The target is peptidase S51 dipeptidase E from Bifidobacterium.

Target sequence: MKQLFLTSSFAEVADKVEDAAGDSLKGRTVAFIATANLPEESDWYVRDARKAFADLGCRIDELEISTADQDTIRKSLEEDELIYLSGGNTFFLLQELQKTGAGEQIKDQVNRGKLYIGESAGSVVTGPDIAYLEAMDPRSAAPDLTSTEGLNLVDFHPLPHYTEEPFAETNYQIIEQYRDSLPIVAITNSQVIRVCDRCLSIL

Starting nanobody, numbered sequentially along its chain: QVQLQESGGGLVQAGGSLRLSCAASGSISGINAMGWYRQAPGKQRELVAVIINSLTNYADSVKGRFTISRDNAKNTVYLQMDSLRPEDTAVYYCNAARVYGGGEQYWGQGTQVTVSS

This is the structural model for those sequences.
């Protein structure tokens, strides 16, 4: 049974994710993938996410897919008890997932029931396609990206940071451009999209 | 503009069944979420069931008794309500959205469901 928790700001909702999982995350290992942050100048939300997992009692396995060897990527994704993808540039994240094959491995693990937690870019990448995000994230950070096809773990397009500054104007632009052609699900920084197989909840 | 037309409400004995319908018309392109909310006297409106694209969500109080379905060709959502209880008595409202979780939502006028013991 597939389980995804898609967030805008993981640190703000970490307690909601644990409650919705119906079990403590204490002692669980997290494949902590902050790849989306690499082209960014600021990393405060990655540091906050790391602290949030530590506060939940998780063991953090730092996994940089853009530089790790293939055996390390495979072992971590297979052995760790949950997968977290951070915020940052969604196009860069997708590029690295495609280049390394980690995207297919993550899909395989999640489709087998491994818990997935996405934050911002990590939420968006689970959808069918990420092209709608170009108003929010510059595609120039991903010069080697050949396809904007997402992981296809969900059949809707997550829109994080809904109504939140500085993203409110960008959210408006995306909604105006795509609301008649794409199934968009929007969440604020204080909300979570929970996907359990055939069900969707906003927490 | 999106218009929502509910039908199928009424009076029914406990243990009985009703089927609600809600047809959407107007500028319906891009409606990806349709569902049902209910409001009993003196209570806040609460979610009953929703279809978002291919996924469903049900309130805990109705799981296993109510079934939501959608006919995309008719732009109609249905709520099959079985094993009705007096506490299901409420006005049931159809709801639709192009962006689930977004600000723009459309509501029907509501249909009364009354479950007598």
């Amino acid at each position: 049974m597939k389980q995804l928790f898609l967030t805008s700001s993981f640190a703000e909702v970490a307690d909601k994710v644990e409650d919705a999982a119906g079990d403590s995350l204490k002692g669980r290992t997290v494949a902590f993938i902050a790849t989306a942050n690499l082209p960014e100048e600021s990393d405060w939300y990655v540091r906050d996410a790391r602290k949030a997992f530590a506060d939940l009692g998780c063991r953090i396995d730092e996994l940089e897919i853009s530089t790790a060897d293939q055996d390390t990527i495979r072992k971590s994704l297979e052995e760790d008890e949950l997968i977290y993808l951070s915020g940052g540039n969604t196009f860069f994240l997708l590029q690295e997932l495609q280049k390394t094959g980690a995207g297919e491995q993550i899909k395989d693990q999640v489709n087998r029931g491994k818990l997935y937690i996405g934050e911002s870019a990590g939420s968006v990448v689970t959808g069918p396609d990420i092209a709608y995000l170009e108003a929010m994230d510059p595609r120039s950070a991903a010069p080697d990206l050949t396809s904007t096809e997402g992981l296809n773990l969900v059949d809707f397009h997550p829109l994080p940071h809904y109504t939140e500054e500085p993203f409110a104007e960008t959210n408006y632009q995306i909604i105006e451009q795509y609301r008649d052609s794409l199934p968009i699900v929007a969440i604020t920084n204080s909300q979570v999209i929970r996907v359990c197989d055939r069900c969707l909840s906003i927490l | 503009q999106v218009q929502l037309q509910e039908s199928g409400g009424g009076l029914v004995q406990a243990g009985g069944s009703l089927r609600l319908s809600c047809a959407a018309s107007g500028s319906i392109s891009g409606i990806n979420a349709m569902g049902w909310y209910r409001q009993a006297p003196g209570k806040q409106r609460e979610l009953v069931a929703v279809i978002i694209n291919s996924l469903t969500n049900y309130a805990d109080s109705v799981k296993g008794r109510f079934t939501i379905s959608r006919d995309n060709a008719k732009n109609t959502v249905y709520l099959q309500m079985d094993s009705l209880r007096p506490e299901d008595t409420a006005v049931y409202y159809c709801n639709a959205a192009r962006v689930y979780g977004g600000g723009e939502q459309y509501w029907g006028q509501g249909t009364q469901v009354t479950v007598s013991s």

All structures and outcomes here come from computer prediction rather than laboratory measurement.

## Variant 1

Problem: In the binder's CDR2, N53 and S54 hydrogen-bond to target D155, and N53 touches target P183. Is the N53L, S54K version predicted to bind better than the starting design?

Solution: No, it is predicted to be far poorer. No reliable pose emerges, perhaps because the bonds to D155 are disrupted.

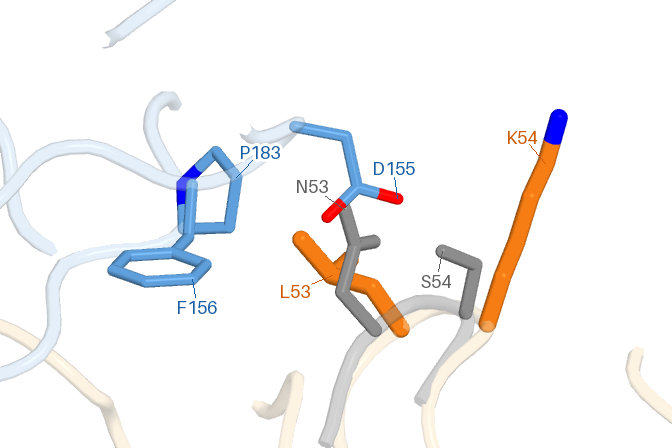
N53L and S54K overlaid on the earlier pose near D155 and P183, with old side chains gray, new ones orange and target residues blue. Dashes in these pictures mark polar contacts in a single prediction; the text goes by what most predictions agree on, which may be fewer bonds.

## Variant 2

Problem: N57 in CDR2 bonds to target L200's backbone and touches S201, while G101 in CDR3 grazes target Y162, A186 and I202. Would the N57D, G101M variant be expected to bind less well than the starting design?

Solution: No, better binding is predicted, and both substitutions carry forward. D57 hydrogen-bonds to S201 instead, and M101 rests against I202. Either may outweigh the loss of binder E104's salt bridge to target R179.

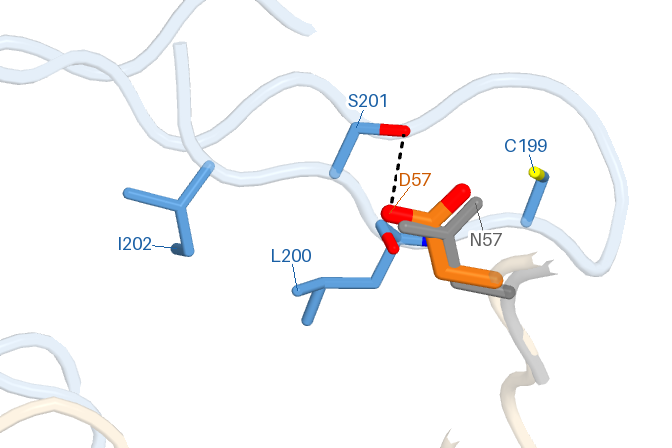
N57D beside target L200 and S201.

## Variant 3

Problem: In CDR1, S29 brushes target D180 and N32 touches target P183. Are S29F and N32K likely to harm binding?

Solution: Yes, they are predicted to be harmful. F29 meets D180, while K32 bonds to its backbone and adds contact with target L182. These gains do not explain the decline.

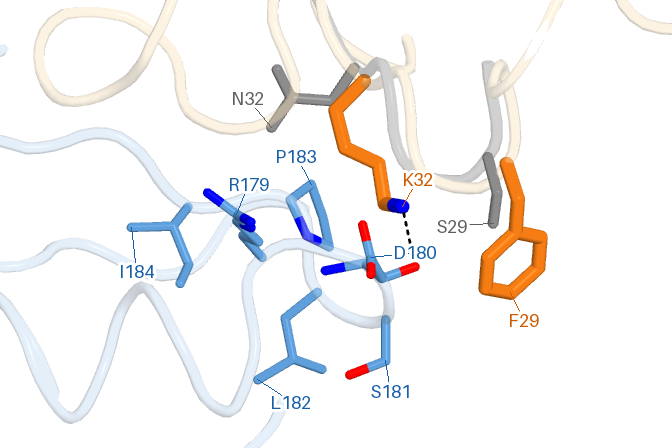
S29F and N32K near target D180, L182 and P183.

## Variant 4

Problem: N32 touches target P183; in CDR2, I52 grazes target V185 and L200, and L55 meets target F156, R198 and L200. Would N32K, I52F and L55Y make the binder better?

Solution: Probably, yes; predicted binding improves, and all three are kept. K32 bonds to the backbones of target R179 and D180. F52 covers F156, P183, V185 and L200, and Y55 adds a bond to target D155's backbone. The rings plausibly fill this hydrophobic patch better, though no substitution is isolated.

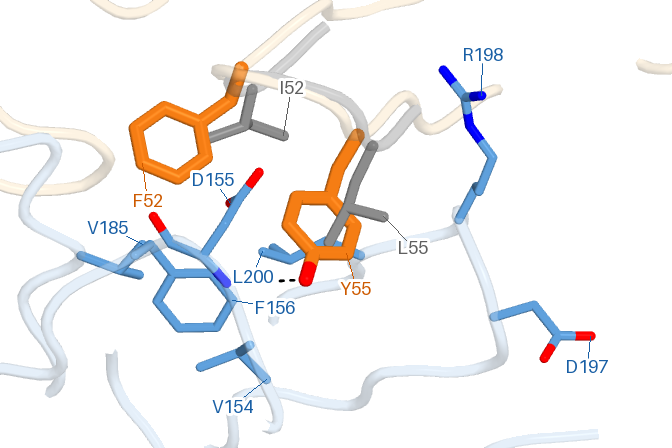
I52F and L55Y against target F156, V185 and L200.

## Variant 5

Problem: F52 and Y55 cover target F156 and L200, while S54 bonds to target D155 and R198. If F52L, S54N and Y55K were the only differences from the best design so far, would predicted binding remain the same?

Solution: No, it would fall sharply. The binder cannot be placed reliably, possibly because both rings are gone and lysine brings charge to a hydrophobic surface.

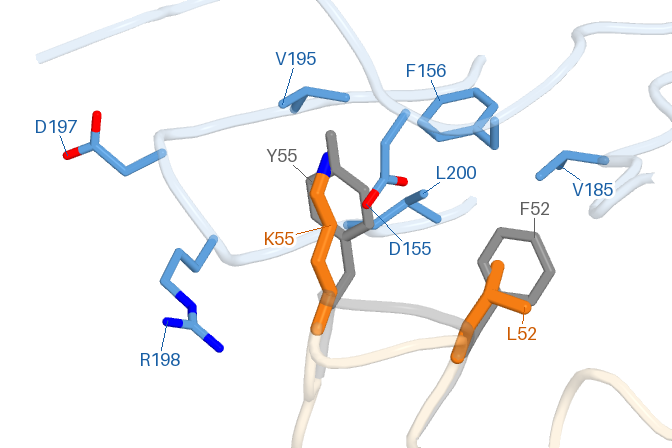
F52L and Y55K overlaid on the earlier pose near target F156 and L200.

## Variant 6

Problem: S29 brushes target D180, N53 and Y55 bond to target D155, and Y55 lies against target F156, R198 and L200. Quick check on S29T, N53G and Y55L: gain, loss or wash?

Solution: A large predicted loss. T29 changes little and L55 retains some packing, but G53 has no stable contact. The pose shifts, costing binder T56 its backbone bond to R198 and F52 its contact with L200. Losing the bonds to D155 may loosen CDR2.

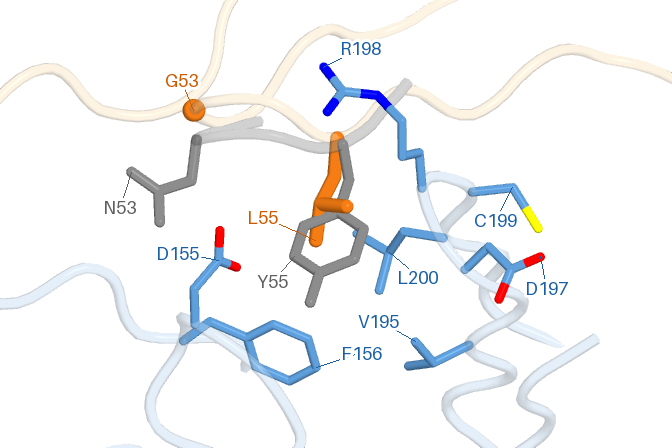
N53G and Y55L near target D155, F156 and R198.

## Variant 7

Problem: S54 bonds to target D155 and R198; Y55 bonds to D155 and covers target F156 and L200. Is the S54A, Y55T version predicted to beat the best design so far?

Solution: No, it is predicted to be much poorer, with no dependable pose. Threonine is probably too short to replace the ring, and alanine lacks serine's hydroxyl.

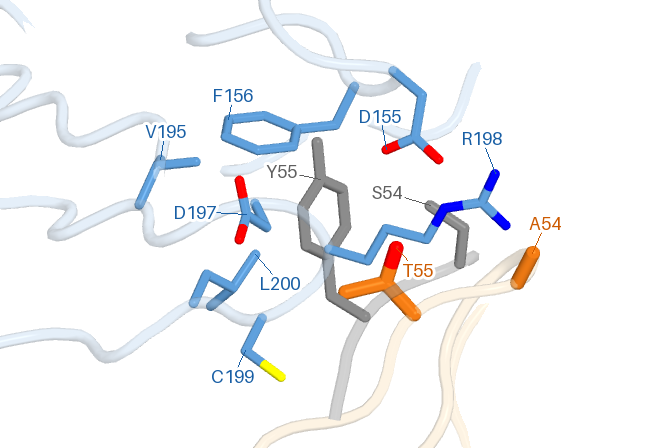
S54A and Y55T near target D155, F156 and L200.

## Variant 8

Problem: N53 bonds to target D155 and touches target P183, while S54 bonds to D155 and target R198. Would N53Y and S54G be expected to weaken binding?

Solution: No, better binding is expected, and both carry forward. Y53 lies against D155 and P183, while G54 only skims R198. Those hydrogen bonds thus appear dispensable; ring packing or glycine's backbone freedom may compensate.

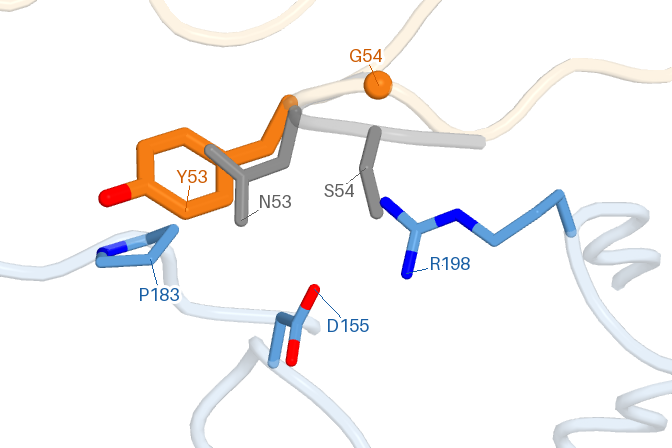
N53Y and S54G near target D155, P183 and R198.

## Variant 9

Problem: F52 covers the hydrophobic patch, and CDR3's V99 touches target I175, R179 and I184. Y100 pairs its backbone with target I184 and A186 and contacts target V185, L200 and I202. Are F52V, V99A and Y100F likely to harm binding?

Solution: Yes, severe harm is predicted, and no credible pose remains. Every side chain shrinks, which may leave gaps beneath both loops.

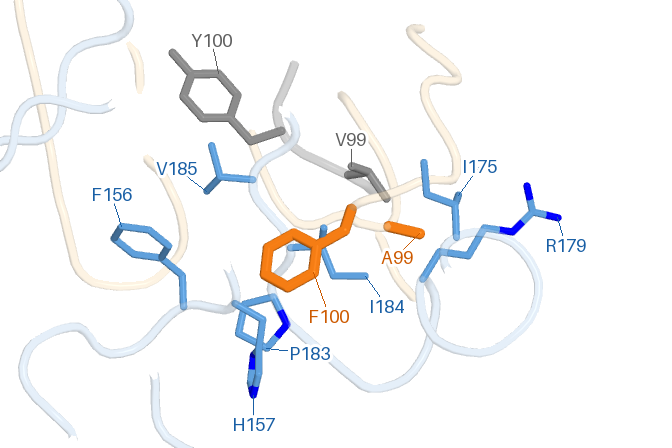
V99A and Y100F overlaid on the earlier pose near target I175, I184 and V185.

## Variant 10

Problem: Y55 covers target F156 and L200 and bonds to target D155 and R198; CDR3's G103 bonds through its backbone to target Y162. Would Y55S and G103I make the binder better?

Solution: Probably not; predicted binding looks far worse, and placement becomes uncertain. Serine likely leaves the ring's space empty, though isoleucine may also contribute.

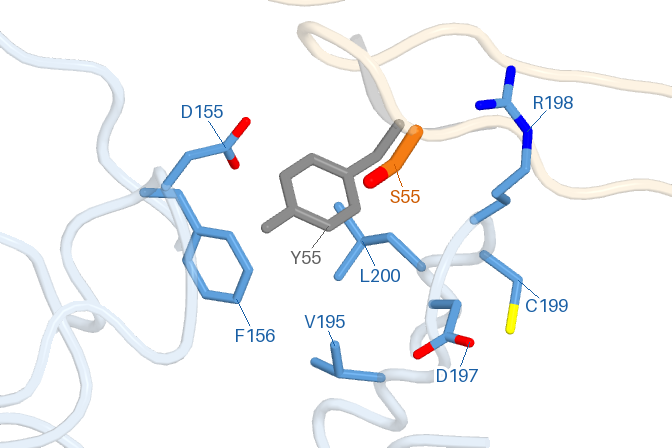
Y55S near target D155, F156 and R198.

## Variant 11

Problem: K32 bonds to the backbones of target R179 and D180, and CDR3's G102 grazes target Y162 and A186. With only K32T and G102H changed, would predicted binding remain the same?

Solution: No, it would decrease greatly. H102 touches both neighbors and bonds to A186's backbone, but T32 retains only target P183. Binder R98 and V99 lose packing against R179, and V99 against target I175, suggesting a weakened grip on this helix.

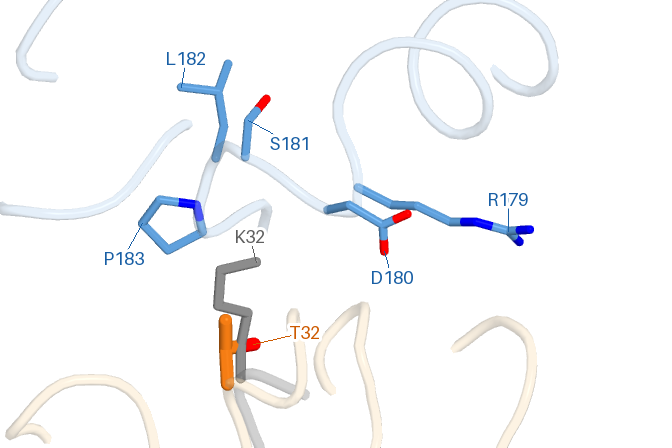
K32T near target R179, D180 and P183.

## Variant 12

Problem: F52 spans target F156, P183, V185 and L200, G54 skims target R198, and G103 bonds to target Y162. F52I, G54K and G103V: gain, loss or wash?

Solution: A predicted loss. K54's backbone bonds to R198 and V103 preserves the Y162 bond, but I52 reaches only L200. Reduced packing or replacing two flexible glycines may be responsible.

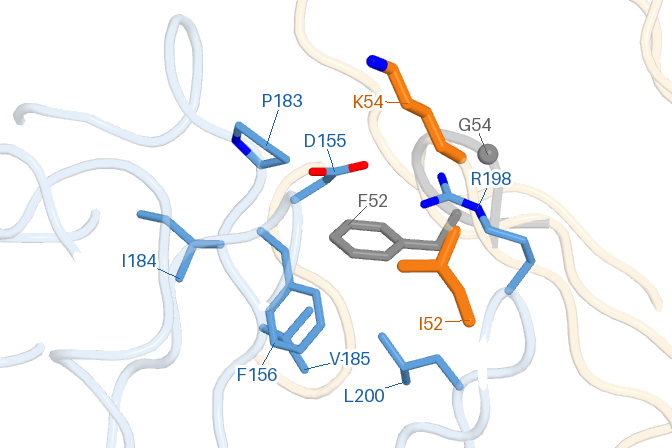
F52I and G54K near target F156, R198 and L200.

## Variant 13

Problem: Y55 bonds to target D155 and R198 and covers target F156 and L200. CDR3's R98 touches target R179 and forms a salt bridge with target D180. Is the Y55P, R98F version predicted to be the better binder?

Solution: No, it is predicted to be far poorer and lacks a trustworthy pose. Phenylalanine cannot form the salt bridge, and proline may distort CDR2.

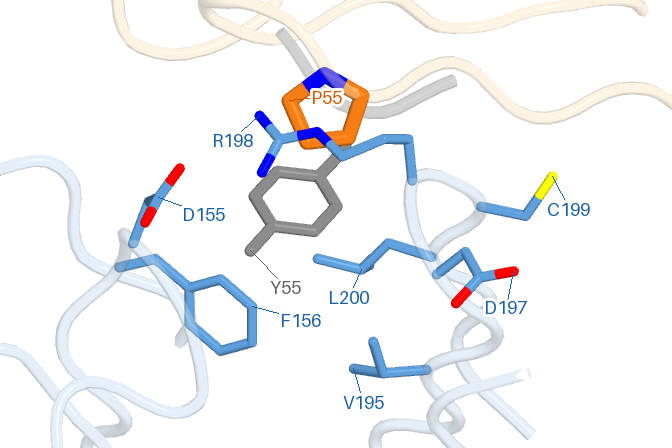
Y55P overlaid on the earlier pose near target D155, F156 and R198.

## Variant 14

Problem: CDR1's G30 brushes target R179 and D180, T56 pairs its backbone with target R198 and L200, and D57 bonds to target S201. Would the G30D, T56V, D57Q variant be expected to bind less well than the best design so far?

Solution: Yes, predicted binding is much weaker. V56 keeps the pairing, but Q57 loses the S201 bond and binder F52 leaves L200. D30 sits close to D180, where like charges probably repel.

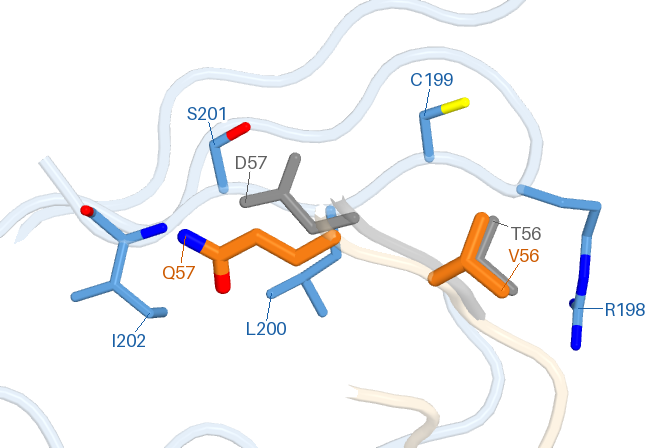
T56V and D57Q along target R198, L200 and S201.

## Variant 15

Problem: S29 grazes target D180, and F52 spans target F156, P183, V185 and L200. Are S29W and F52I likely to harm binding?

Solution: Yes, harm is predicted. W29 meets D180, I52 only skims V185 and L200, and binder K32 loses its bond to target R179. As in variant 3, a bulky ring may sit poorly beside the acid.

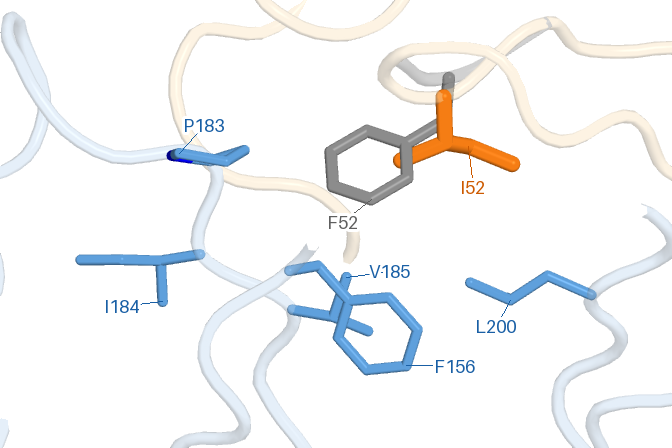
F52I near target F156, V185 and L200.

## Variant 16

Problem: Y100 pairs with target I184 and A186 and contacts target V185, L200 and I202, while G102 brushes target Y162 and A186. Would Y100N and G102S make the binder better?

Solution: Probably not; the prediction is far worse, with no convincing pose. Small, polar asparagine likely suits these hydrophobic neighbors poorly, and serine may constrain the loop.

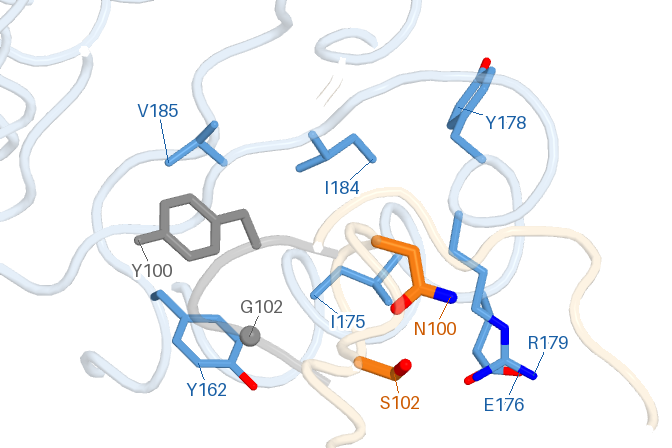
Y100N and G102S overlaid on the earlier pose near target Y162, I184 and V185.

## Variant 17

Problem: F52 spans target F156, P183, V185 and L200, and Y53 touches target D155 and P183. With only F52I and Y53N changed, would predicted binding remain the same?

Solution: Yes, roughly, and the best design so far stays. I52 makes little contact and binder K32 loses its bond to target R179, but N53 bonds to D155's backbone and to target R198. These bonds may offset the lost packing, so F52I cannot confidently be blamed for earlier declines.

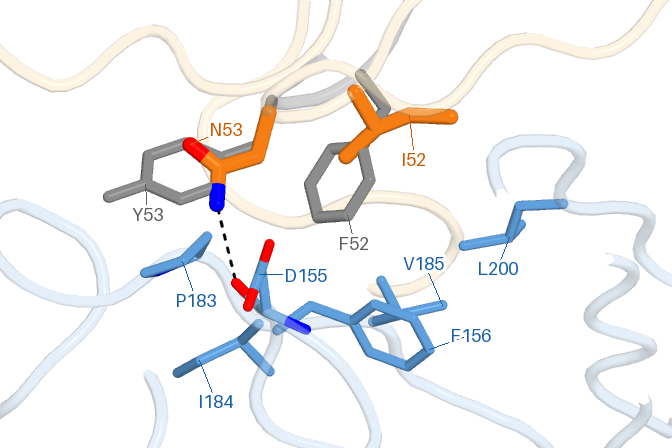
F52I and Y53N near target D155, F156 and P183.

## What this target wants

The overall best is variant 8, carrying N32K, I52F, N53Y, S54G, L55Y, N57D and G101M. Its interface is confidently modelled, and its predicted binding far exceeds the starting design's.

Final sequence: QVQLQESGGGLVQAGGSLRLSCAASGSISGIKAMGWYRQAPGKQRELVAVIFYGYTDYADSVKGRFTISRDNAKNTVYLQMDSLRPEDTAVYYCNAARVYMGGEQYWGQGTQVTVSS

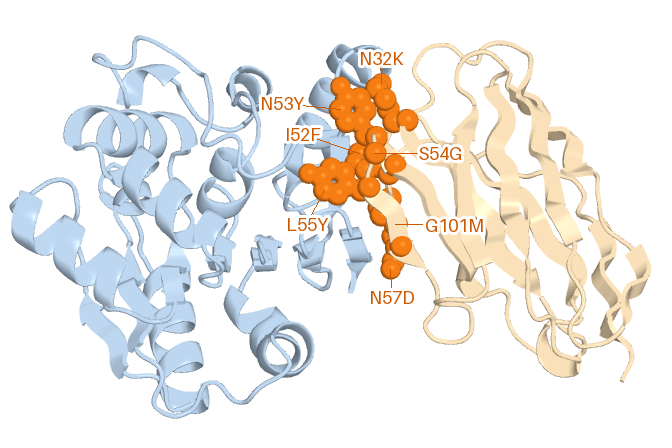
The final complex, with the target pale blue, the binder pale orange and substituted side chains as orange spheres.

The predictions favor backbone pairing with the target's strands through binder T56 and Y100, with rings at binder positions 55 and 100 over target F156, V185, L200 and I202. Binder position 52 suits phenylalanine, although isoleucine with N53 does about as well. Binder V99 and M101 extend the hydrophobic contact.

Around that patch, they favor positive binder residues K32 and R98 facing target R179 and D180, binder D57 bonding to target S201, and glycines at binder positions 54, 102 and 103.

Because substitutions always come in groups, individual preferences remain inferences. On the binder, the predictions discourage replacing Y55, shrinking V99 or Y100, adding large rings at position 29, and placing an acid at position 30 beside target D180.